# Shaping a nanobody against the bacterial acyl-CoA thioester hydrolase YbgC

Target, YbgC: MSAMPEFEFIWQVRVYYEDTDAAGVVYYANYLKFMERARTEWLRALGVEQTALRDEMGVVFVVRHVTVDYLKPARFNDLLTVLTRIKRLGEARIRFAQTLQCDGVLATSEVEVVCVNALTFKPVRIPEHILQLLE

Starting nanobody: QVQLVESGGGLVQAGGSLRLSCAASGYTSSITYNGWYRQAPGKERELVAGISLRRGTTYYADSVKGRFTISRDNAKNTVYLQMNSLKPEDTAVYYCAAKLRGYNPGLYWGQGTQVTVSS

Co-folded model of the target and the binder:
């Protein structure tokens, strides 16, 4: 019986005043930015530079679909933990499950990204070396 | 944590061959990917070859395709890079990398082994 998580990447984000609204809490759309930073840093930790993907392989990842359940507010100076895992890895699409925490769960999300040709934005296969690293 | 130790580097004349080995210890049943990377002085580290245990696939950079072969001996937890038809441009420090299933899924790296190809 194991308590080990299946597979998670952990990234921390400090809330700054620029992230908050007049009510003193993080504006809801900015949670999407925190989650995007975590996904980017996960790829970076695996040695995947997205600028090289675009410039050398002609592909980019674009977000196709996002769902978010907002449970509790985050405030200035909170240190948020973003937990990221891959829920499904397809040949052209990745579905991420992401959770934001700060003294409990603040939000949960699923994010679907698609690998596309950088010029046409039509779906293409994720480069094999990335599939190897994400699996 | 997992430890990776490269060996097999050295000096070789152009056209020659070398076989690099990377022995893994600790948490080896959790390894899902092994890669060979290289870094020449003043250049960024680049992926040379990868092998996925989950996908059952190999990958090669265009610059080495047809000359290098990555393979793995699962019983010994050792990954190999057979380097044939070596060119001076292959001169670099070669690093073994591993990805583990589970927490902290970044890459783990060996110390590197020098390969020098003389003309």

The site centres on YbgC's C-terminal helix and tail, where His129, Gln132 and hydrophobic Leu133 lie between acidic Glu128 and Glu135. The nanobody's CDR2 loop covers much of this stretch, while CDR3 reaches across to target Leu46 on another helix. Numbering is sequential along each chain and follows no antibody scheme.

All structures and outcomes here are computed, and none has been tested by experiment. Each round mutates the working design, the best nanobody so far.

## CDR2 and the C-terminal helix

What happens when CDR2 takes Thr58 to Tyr and Tyr59 to Arg?

Computed binding drops sharply. Binder Tyr59 originally rests against target His129, while Thr58 only grazes target Gln132. The variant has no reliable pose. Losing the ring against histidine may matter, but the two mutations cannot be judged separately.

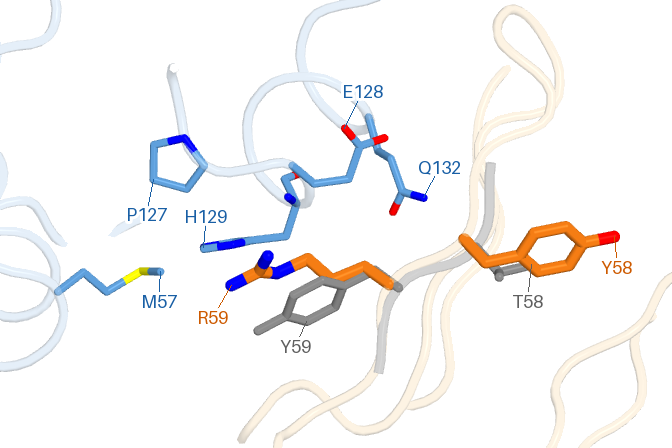
Thr58 to Tyr and Tyr59 to Arg, overlaid on the earlier pose near target His129 and Gln132, with old side chains gray, new ones orange and target residues blue. These views use one predicted model apiece and draw its polar contacts as dashes; the discussion ignores those that don't recur across predictions.

How does the design fare with Ser52 to His in CDR2 and Pro105 to Ser in CDR3?

It comes out ahead in the prediction and becomes the working design. Ser52 touches only target Gln132, whereas His52 lies against target His129, Gln132 and Leu133 and hydrogen-bonds to the His129 backbone. Ser105 retains little of proline's contact with target Phe9. The pose shifts, and binder Arg54 gains a salt bridge to target Glu135. The histidine ring plausibly helps by covering more of the helix, although neither mutation is tested alone.

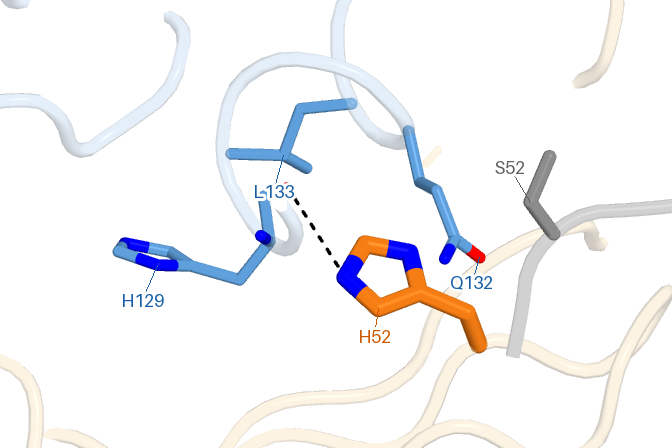
Ser52 to His beside target His129, Gln132 and Leu133.

## CDR3 and its neighbouring loops

What follows from Tyr103 to Gln and Leu107 to Ala, both in CDR3?

The modelled interaction gets much weaker. Binder Leu107 sits against target Leu46 and shares a backbone hydrogen bond with target Ala45, while Tyr103 just brushes target Pro5 and Glu6. The variant cannot be placed with confidence. Alanine may be too short to cover Leu46, though the glutamine could also contribute.

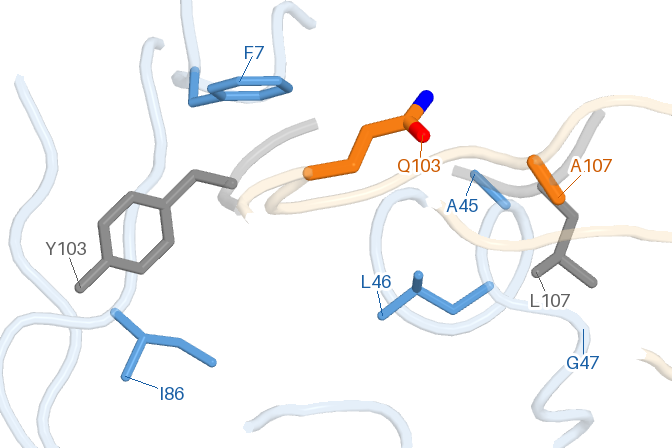
Tyr103 to Gln and Leu107 to Ala, overlaid on the earlier pose near target Ala45, Leu46 and Ile86.

What does Tyr103 to Arg do by itself?

Predicted binding is about unchanged, so Tyr103 stays. Arginine trades the faint contacts with target Pro5 and Glu6 for packing against target Ile86, and binder His52 loses its hydrogen bond to the target backbone. The gain and loss may offset each other.

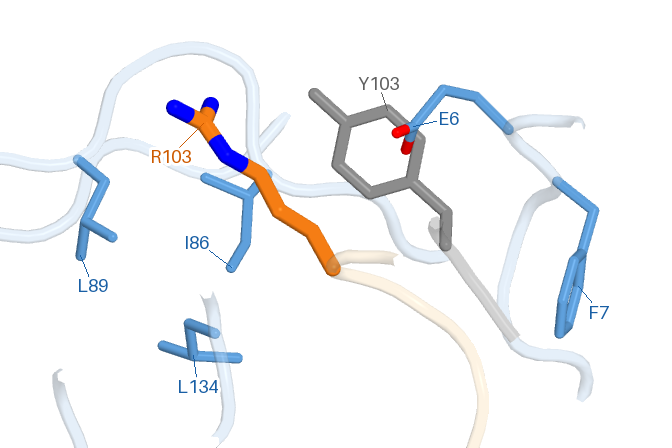
Tyr103 to Arg near target Glu6, Ile86 and Leu134.

Where do Ser30 to Pro in CDR1 and Leu107 to Ser in CDR3 leave the design?

It falls far behind in the prediction. No dependable pose emerges. Binder Ser30 has no lasting target contact to lose, but proline could distort its loop, and a small polar serine seems a poor substitute for leucine against target Leu46. Both rounds that shrink position 107 fare badly, each with a second mutation clouding the cause.

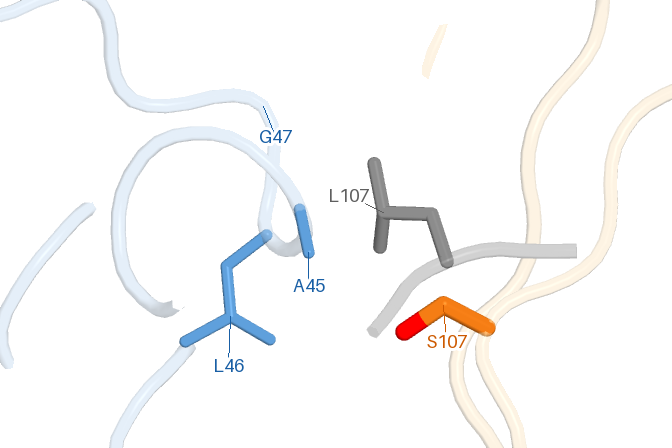
Leu107 to Ser, overlaid on the earlier pose near target Ala45, Leu46 and Gly47.

What is the effect of Arg55 to Tyr in CDR2?

Predicted binding is greatly reduced. Arg55 forms salt bridges with both target Glu128 and Glu135. Tyrosine still touches target Gln132 and hydrogen-bonds to Glu135, but it has no positive charge to pair with either acid. The pose shifts, and new CDR3 contacts do not make up the difference. This single mutation suggests that the charge pairing is important.

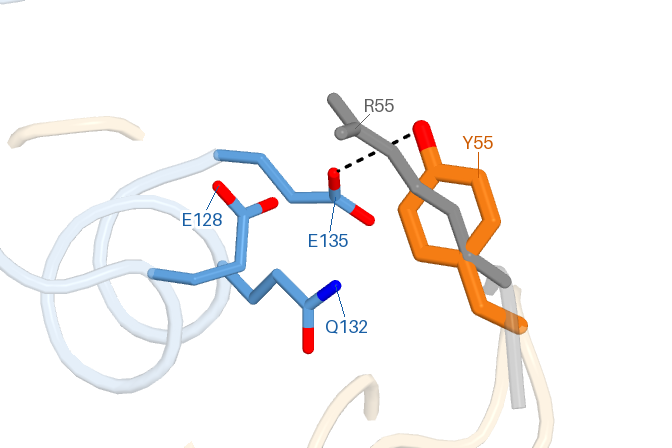
Arg55 to Tyr among target Glu128, Gln132 and Glu135.

How does the prediction respond to Ser105 to Asp with Leu107 to Phe in CDR3?

The variant is a far poorer predicted binder. Beforehand, Ser105 skims target Phe9 and Ala45, and Leu107 meets target Leu46; afterwards, the pose is too uncertain to read. A charge near nonpolar residues could be costly, as could a bulkier ring, and this round alone cannot distinguish them.

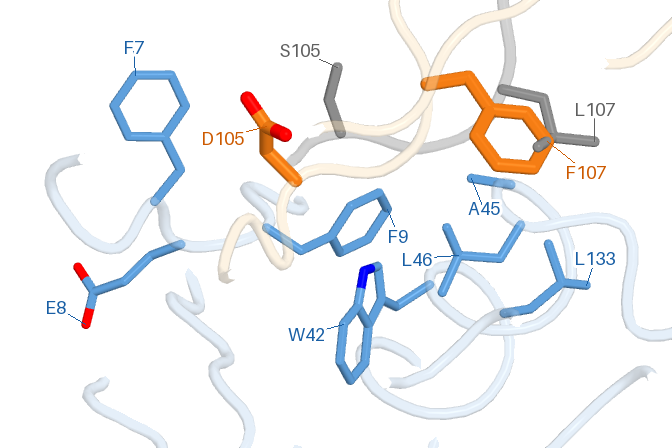
Ser105 to Asp and Leu107 to Phe near target Phe9, Ala45 and Leu46.

What comes of reversing a CDR3 charge with Arg101 to Glu?

Computed binding holds about level, and the mutation is not kept. Neither side chain makes a persistent target contact, which may explain the tolerance. Elsewhere, binder His52 loses its contacts with target His129, and binder Arg54 its salt bridge, without an evident cost.

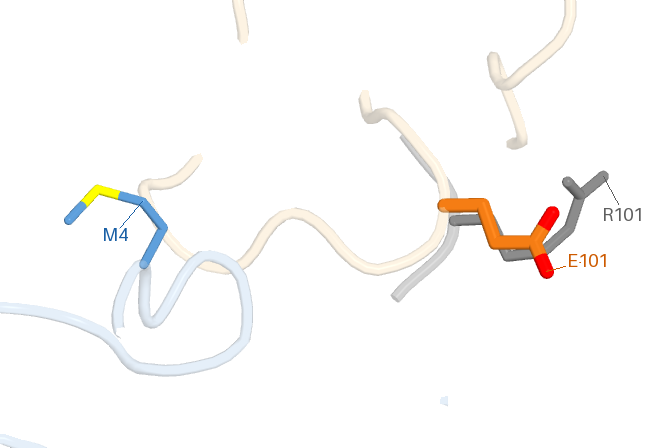
Arg101 to Glu, shown with target Met4.

## CDR2 side chains and the CDR3 edge near target Ala45

What happens with Arg55 to Asp and Tyr59 to Val in CDR2?

The modelled interaction gets weaker. Asp55 hydrogen-bonds to target Gln132 but gives up both salt bridges, bringing a negative charge to an acidic patch. Val59 still touches target His129 but loses the contact that Tyr59 makes with target Met57. The result fits a preference for positive charge at position 55, although valine may share the blame.

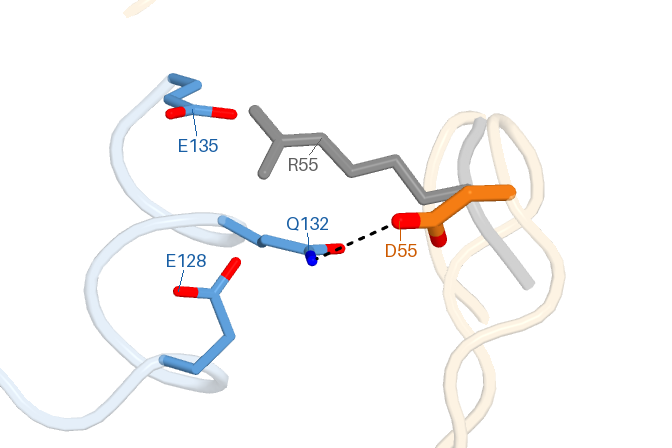
Arg55 to Asp beside target Glu128, Gln132 and Glu135.

How do Tyr59 to Phe in CDR2 and Gly106 to Val in CDR3 fare together?

Computed binding goes down. Phe59 keeps target His129 but loses target Met57. Where glycine only brushes target Ala45 and Leu46, Val106 presses against target Phe9 and Ala45, and binder Asn104 and Leu107 gain contacts too. This added packing does not explain the decline, which might reflect the missing hydroxyl or a less flexible loop.

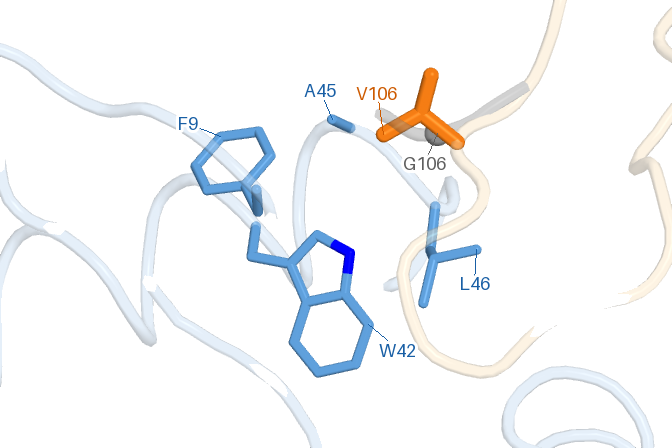
Gly106 to Val near target Phe9, Trp42, Ala45 and Leu46.

What about Gly106 to Tyr alone?

This variant comes out far behind in the prediction. Like glycine, tyrosine makes only glancing contact with target Ala45 and Leu46, so the contacts offer no explanation. Taken with the valine variant, it suggests that CDR3 needs glycine's small size or backbone freedom here.

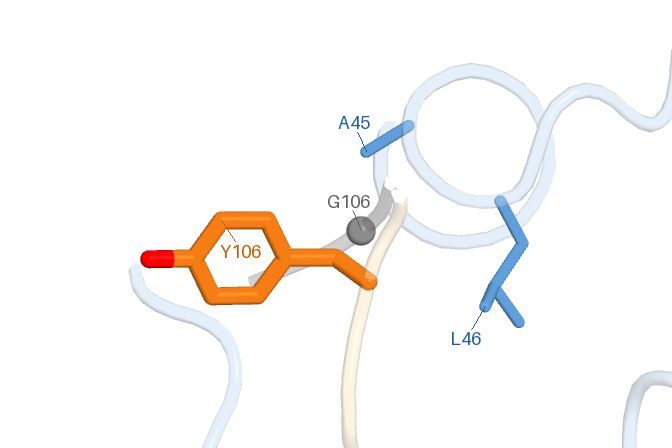
Gly106 to Tyr beside target Ala45 and Leu46.

What does His52 to Met do in CDR2?

Predicted binding falls steeply. Histidine contacts target His129, Gln132 and Leu133, whereas the methionine variant finds no convincing pose. A flexible, largely nonpolar chain apparently cannot replace a flat ring that can both pack and hydrogen-bond on this partly polar surface.

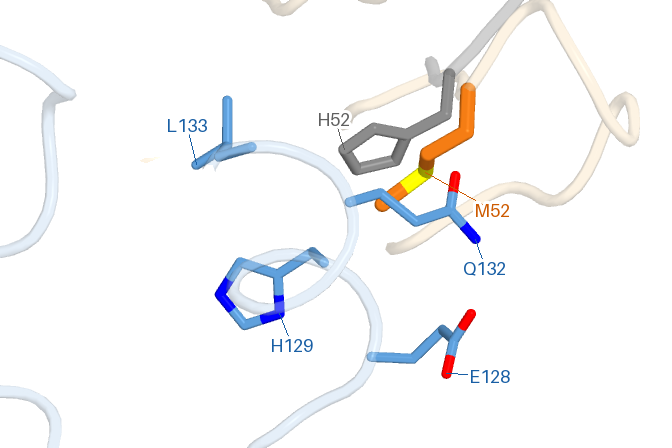
His52 to Met near target His129, Gln132 and Leu133.

## The CDR3 and CDR1 surface

How does Arg101 to Lys in CDR3 affect the design?

The modelled interaction stays much the same, and Arg101 remains. Lysine preserves the charge and, like arginine, has no steady partner on the target. Since glutamate is also tolerated, charge seems to matter little here.

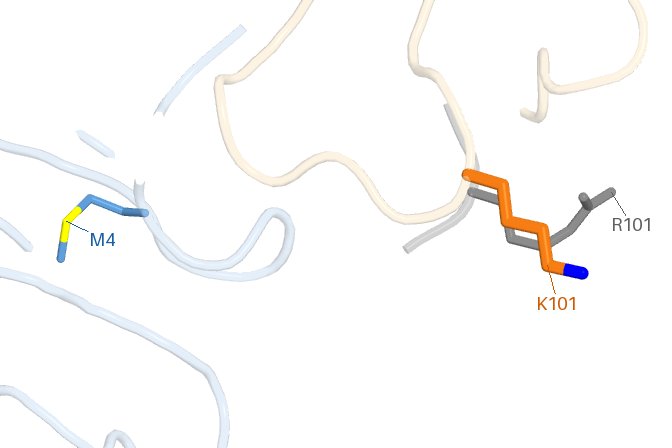
Arg101 to Lys, shown with target Met4.

What results from Tyr33 to Phe in CDR1 and Tyr103 to Glu in CDR3?

The pair makes a poorer predicted binder. Phe33 preserves the packing against target Leu133, while Glu103 loses even tyrosine's light touch on target Pro5 and Glu6. An acid near Glu6 may be unfavorable, or the Tyr33 hydroxyl may matter; these small contact changes do not settle it.

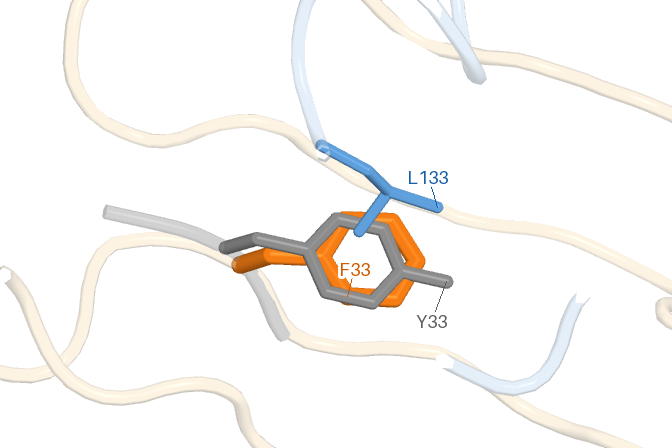
Tyr33 to Phe beside target Leu133.

What does Leu107 to Phe in CDR3 do by itself?

Predicted binding is improved, and this becomes the working design. Phenylalanine lies against both target Ala45 and Leu46, although leucine's backbone hydrogen bond to Ala45 is gone. The broader ring plausibly covers this nonpolar patch better.

The pose also shifts. Binder Ser30 and Leu100 reach target Met4, and binder Lys99 hydrogen-bonds to the backbone of target Leu133. In exchange, the binder loses the His52 bond to the target backbone, the Arg54 salt bridge and the Tyr59 contact with target Met57. The earlier Phe107 variant differs only by Asp105, which points to that aspartate as the source of its poor result.

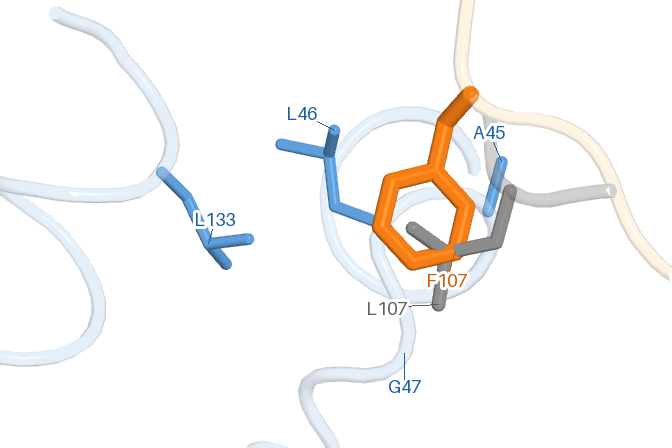
Leu107 to Phe near target Ala45, Leu46, Gly47 and Leu133.

## The whole interface

The best design carries Ser52 to His, Pro105 to Ser and Leu107 to Phe. It is a far better predicted binder than the starting nanobody, and its interface is modelled with confidence.

Final nanobody: QVQLVESGGGLVQAGGSLRLSCAASGYTSSITYNGWYRQAPGKERELVAGIHLRRGTTYYADSVKGRFTISRDNAKNTVYLQMNSLKPEDTAVYYCAAKLRGYNSGFYWGQGTQVTVSS

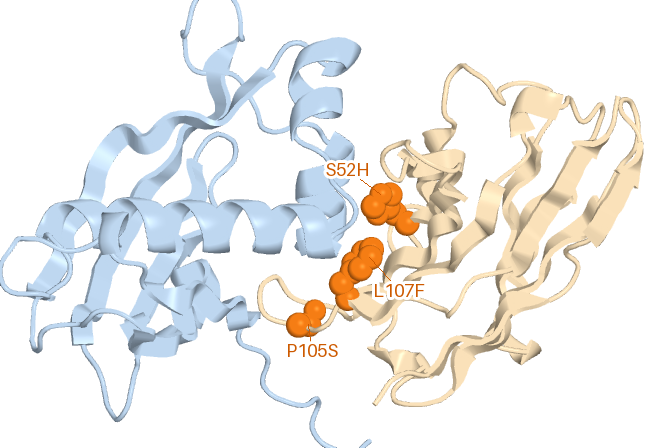
The final complex, with YbgC pale blue, the nanobody pale orange and the mutated side chains His52, Ser105 and Phe107 as orange spheres.

On the target's C-terminal helix, the predictions favor histidine at binder position 52, spanning target His129, Gln132 and Leu133, and a positive arginine at 55, pairing with target Glu128 and Glu135. Over target Ala45 and Leu46, they favor a large hydrophobic side chain at 107, with phenylalanine ahead of leucine. In the final model, binder Tyr33 and Lys99 add packing on target Leu133, and binder Tyr103 and Asn104 extend the interface to target Ile86.

The predictions also favor keeping binder Gly106 and, less certainly, Tyr59, while position 101 accepts either charge. They argue against removing the positive charge at 55, placing methionine at 52, adding bulk at 106 or putting aspartate at 105 alongside Phe107. Shrinking position 107 also looks unfavorable, though that evidence comes only from paired mutations.